# Fitting an antibody to a charged helical surface

An isoleucine offered a foothold for nonpolar side chains on a helical surface crowded with glutamates and lysines. That surface belonged to our target, phosphoribosyl-ATP pyrophosphatase from Listeria monocytogenes serotype 4b, and the binder was an antibody Fv. Every structure and change in binding described here was computed, and none was measured.

Target: MLNDLYEEIKLRKTQPREGSYTNYLFDKGLDKILKKVGEEATEVVIAAKNNEQELIAEVSDLTYHLLVLLAEQNIPLSKIQAELQNREGKLSTTRDRKEINDL

Starting design: VH: EVQLVQSGAEVKKPGASVKVSCKASGYNIANHFTHWVRQAPGQGLEWIGGILLLLDMLIYRRKFQGRVTMTADTSTSTVYMELSSLRSEDTAVYYCARLHSKRLDYWGQGTLVTVSS VL: DVQVTQSPSSLSASVGDRVTITCRSSQSLSGLIGRKRLSWYLHKPGKAPQLLIYEASNRASGVPDRFSGSGSGTDFTLTISSLQPEDFATYYCMQIDDHQPTFGQGTKVEIK

H: and L: mark the antibody's heavy and light chains, each numbered sequentially, while target residues have no prefix.

At the start, H:Phe33, H:Leu52 and H:Leu54 gathered around that isoleucine, Ile46. CDR-H3 reached acidic residues, CDR-L3 met lysines, and CDR-L1 lay along Tyr21 and Tyr24. Each round mutated the best design so far, which we will call the template.

## Round 1

L:Gly31Asp + L:His99Leu was predicted to diminish binding and was dropped. The aspartate touched Tyr21 but brought negative charge near Glu40 and Asp61, while the leucine lost histidine's hydrogen bond to Glu43. Repulsion was a plausible cause, though neither mutation was tested alone.

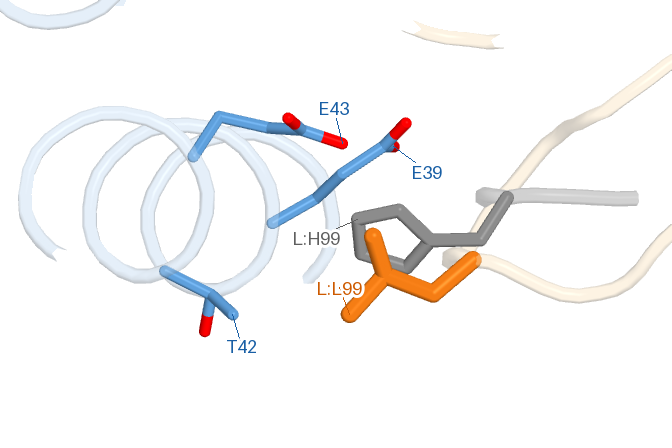
L:His99Leu beside Glu39, Thr42 and Glu43, with the old side chain gray, the new one orange and target residues blue. Here and below, any dashes link polar atoms that lie close in one sampled model; a bond that most other predictions lack is treated as absent in the text.

## Round 2

L:His99Phe left predicted binding about the same, so the template stayed. Phenylalanine still rested against Glu39, Thr42 and Glu43 without the hydrogen bond to Glu43. H:Lys102 gained a salt bridge to that glutamate, perhaps compensating.

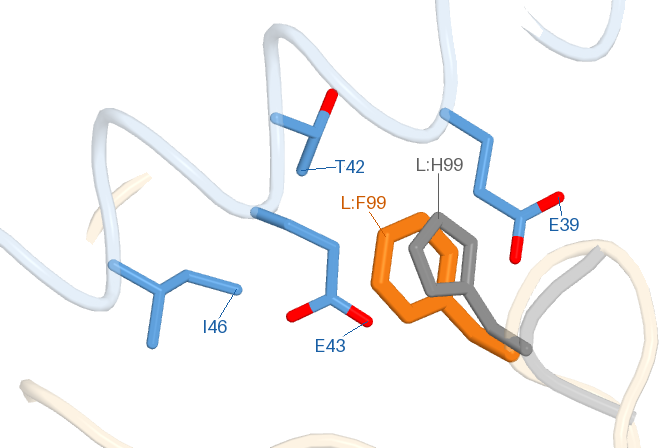
L:His99Phe with Glu39, Thr42, Glu43 and Ile46.

## Round 3

The predicted effect of L:Gly31Val + L:His99Arg was neutral, and neither was kept. Valine reached Asp61 and His65, where glycine had only grazed Tyr21. Arginine hydrogen-bonded to Thr42 instead of Glu43, forming no salt bridge despite its acidic neighbors.

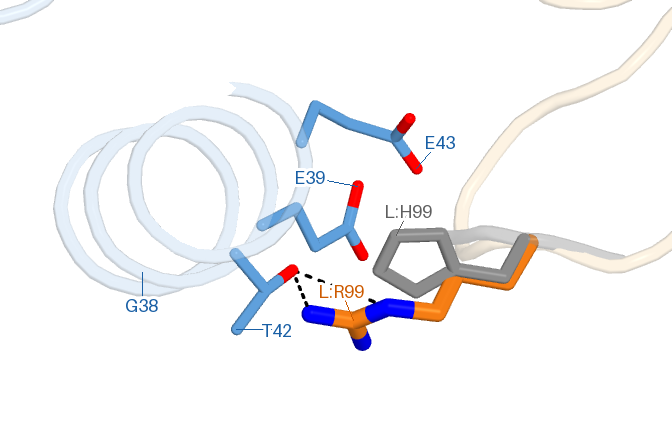
L:His99Arg with Gly38, Glu39, Thr42 and Glu43.

## Round 4

L:Gln27Leu made no appreciable difference to predicted binding and was set aside. Leucine kept glutamine's contact with Tyr24 but could not hydrogen-bond to it, suggesting that this bond was replaceable.

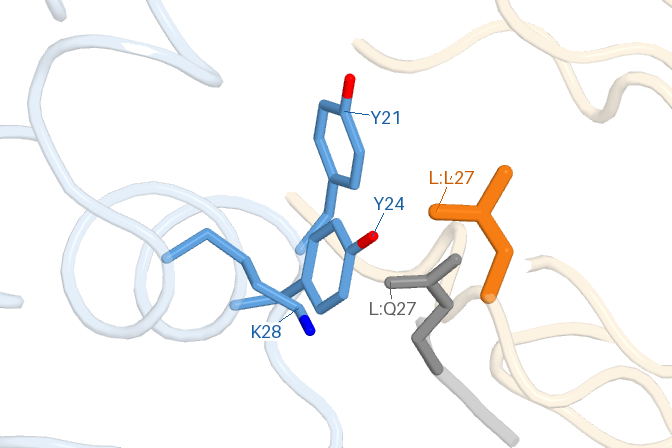
L:Gln27Leu near Tyr21, Tyr24 and Lys28.

## Round 5

L:Gly34Val brought a slight predicted gain and entered the template. Glycine had scarcely reached Asp61, whereas valine settled against Tyr21 and Tyr64. Its branched, nonpolar side chain probably helped by covering aromatic surface.

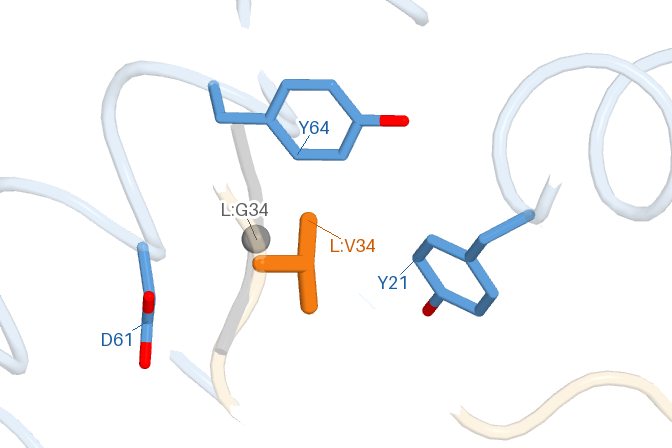
L:Gly34Val among Tyr21, Asp61 and Tyr64.

## Round 6

With L:Gly31Met + L:Arg37Lys, predicted binding held level, and the template stood. Methionine leaned on Tyr21. Lysine kept arginine's salt bridge to Glu39, lost the one to Glu40, and remained near the like-charged Lys36. The antibody also shifted on the target, blurring the individual effects.

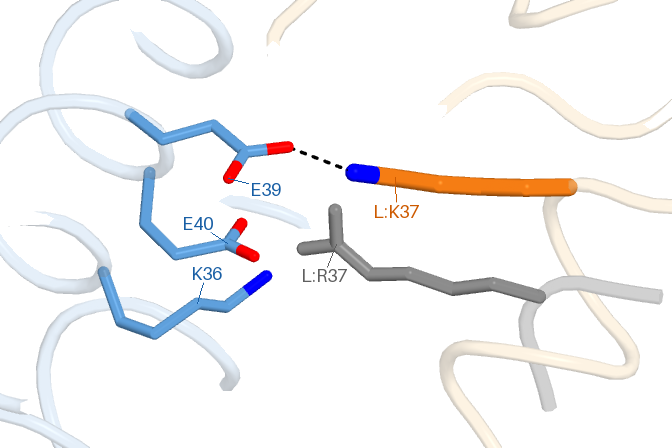
L:Arg37Lys beside Lys36, Glu39 and Glu40.

## Round 7

H:His100Asn + L:Ile33Tyr was predicted to boost binding slightly, and both were carried forward. Tyrosine preserved isoleucine's contact with Leu5 and extended to Glu8 and Tyr64. The histidine had brushed Asn51 and Glu54, while its replacement made no lasting contact. The ring's wider reach seemed the likelier explanation, but the two mutations were not separated.

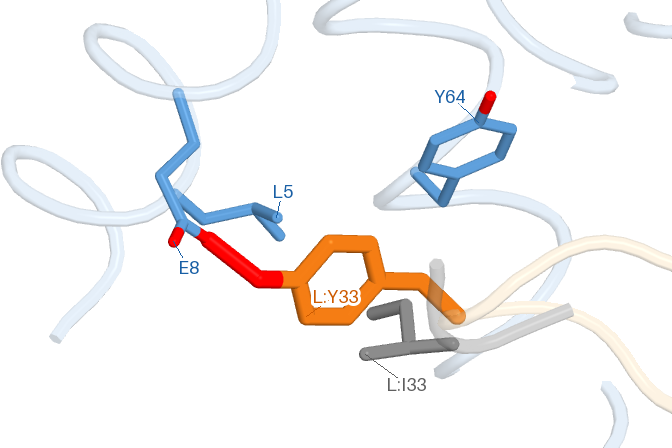
L:Ile33Tyr with Leu5, Glu8 and Tyr64.

## Round 8

The design carrying L:Ser30Gly + L:Lys36Gln was expected to be a stronger binder and became the template. Direct contacts did not explain this: L:30 only skimmed Tyr21 before and after, and L:36 never steadily engaged the target.

Elsewhere, H:Ser101 gained a hydrogen bond to Glu58, H:Lys102 paired with Glu43, and L:Val34 reached His65, while L:His99 lost its bond to Glu43. The loops may have settled differently.

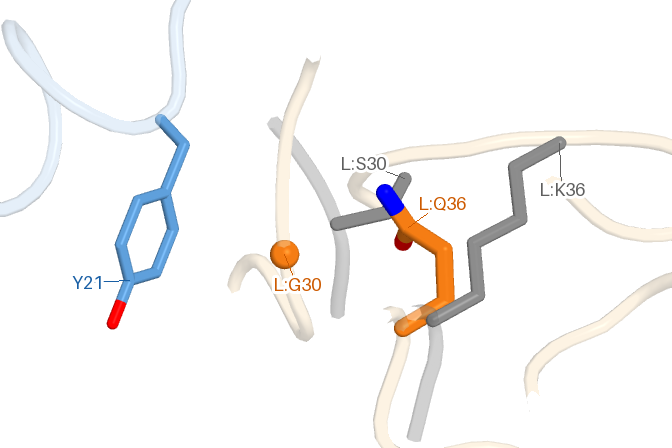
L:Ser30Gly + L:Lys36Gln, shown with Tyr21.

## Round 9

L:Arg35Ile + L:His99Phe produced neither a predicted gain nor a loss and was not adopted. Isoleucine surrendered salt bridges to Glu54, Glu58 and Asp61, but lay against Ala57 and Asp61 and bonded to the latter through its backbone. Phenylalanine added contact with Glu43. New links from CDR-H3 to Asn50 and Glu54 may have offset the missing bridges.

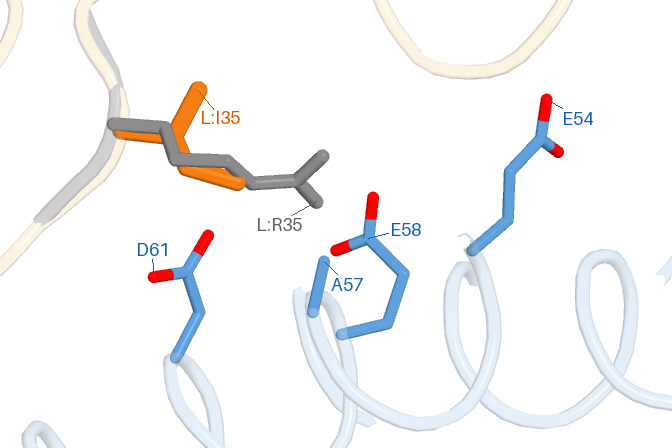
L:Arg35Ile with Glu54, Ala57, Glu58 and Asp61.

## Round 10

For H:Ser101His + L:Arg35Tyr, the predicted effect was negative, and the pair was discarded. Histidine touched Ala47 and kept serine's hydrogen bond to Glu54, but lost the one to Glu58. Tyrosine gave up arginine's salt bridges and hardly met Ala57 or Asp61. Since round 9 had tolerated losing that charge, poor packing or the altered H:101 may have mattered here.

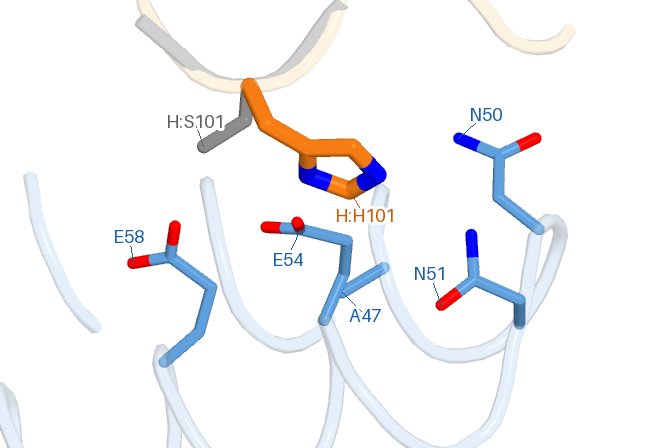
H:Ser101His with Ala47, Asn50, Asn51, Glu54 and Glu58.

## Round 11

H:His32Leu + H:Arg103His was expected to bind about as well as the template, which remained in place. Leucine exchanged a hydrogen bond to Asn50 for simple contact, and H:103 lost its faint touch on Glu54. CDR-L3 also lost salt bridges to Lys35 and Lys36, so the contacts did not readily explain the even result.

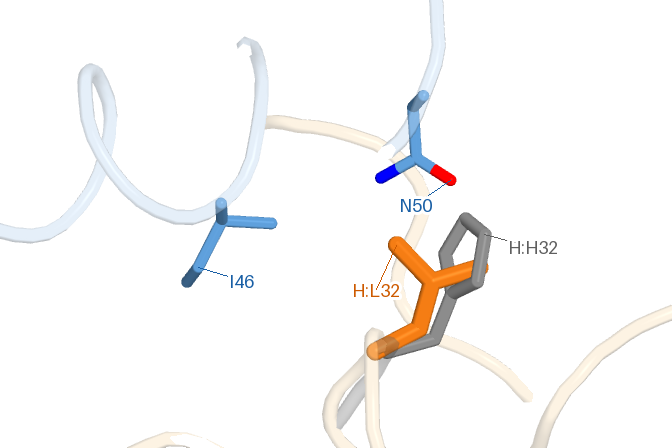
H:His32Leu near Ile46 and Asn50.

## Round 12

H:Leu52Tyr + H:Leu55Met gave a predicted loss and was rejected. Tyrosine still met Ile46, and methionine still met Thr42 and Val45. Between them, however, H:Leu54 came away from Val45, Ile46 and Lys49. The longer side chains may have displaced their neighbor.

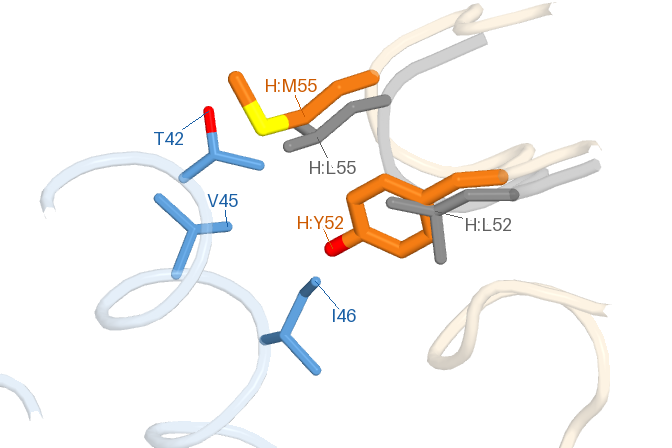
H:Leu52Tyr + H:Leu55Met with Thr42, Val45 and Ile46.

## Round 13

L:Gly31Phe was predicted to diminish binding sharply and was not retained. The ring reached Tyr21 and Tyr64, far more than glycine had, yet H:Ser101 lost its hydrogen bond to Glu54 and H:Lys102 its salt bridge to Glu43. A rigid ring may have crowded the surface already occupied by L:Tyr33 and L:Val34. Valine and methionine had been tolerated here, though in paired mutations on earlier templates.

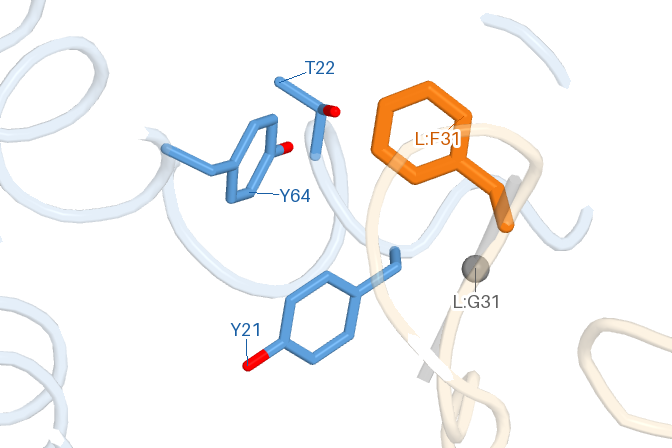
L:Gly31Phe beside Tyr21, Thr22 and Tyr64.

## Round 14

L:Tyr33Phe had essentially no predicted effect, so tyrosine stayed. Phenylalanine lost both the contact and the hydrogen bond with Glu8 but held Leu5 and Tyr64, suggesting that the ring mattered more than its hydroxyl.

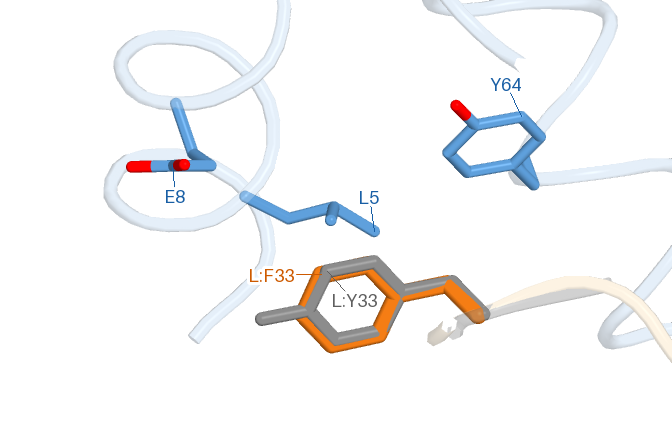
L:Tyr33Phe with Leu5, Glu8 and Tyr64.

## What the target wanted

The best design came from round 8 and was expected to be a far stronger binder than the start. It carried H:His100Asn + L:Ser30Gly + L:Ile33Tyr + L:Gly34Val + L:Lys36Gln.

Final design: VH: EVQLVQSGAEVKKPGASVKVSCKASGYNIANHFTHWVRQAPGQGLEWIGGILLLLDMLIYRRKFQGRVTMTADTSTSTVYMELSSLRSEDTAVYYCARLNSKRLDYWGQGTLVTVSS VL: DVQVTQSPSSLSASVGDRVTITCRSSQSLGGLYVRQRLSWYLHKPGKAPQLLIYEASNRASGVPDRFSGSGSGTDFTLTISSLQPEDFATYYCMQIDDHQPTFGQGTKVEIK

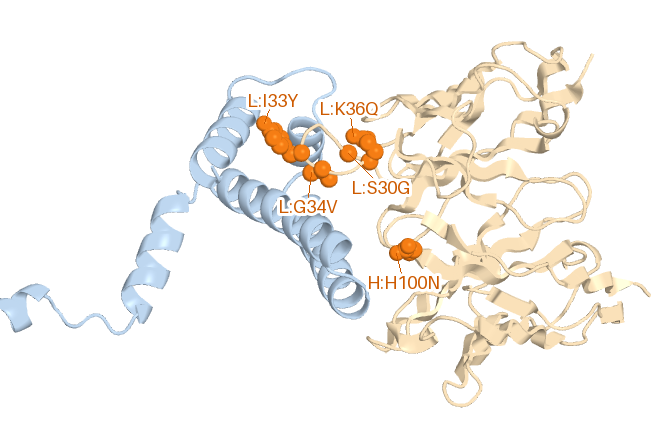
The whole final complex, with the target pale blue, the binder pale orange and side chains that differ from the start as orange spheres.

The predictions favored an aromatic ring at L:33 against Leu5 and Tyr64, and a compact nonpolar valine at L:34 against Tyr21, Tyr64 and His65. They also favored L:Gly30 and L:Gln36 together, despite little direct contact. Around Ile46, the preferred arrangement remained H:Phe33 with leucines at H:52, H:54 and H:55.

H:Ser101, H:Lys102, L:Arg35 and L:Arg37 answered the target's acids, while L:Asp97 and L:Asp98 met its lysines. Some polar contacts appeared negotiable, notably the hydrogen bonds from L:27, L:33 and L:99.

Above all, the predictions argued against phenylalanine at L:31. With less certainty, because the mutations came in pairs, they also discouraged negative charge there, longer side chains flanking H:Leu54, and rings at H:101 and L:35 together.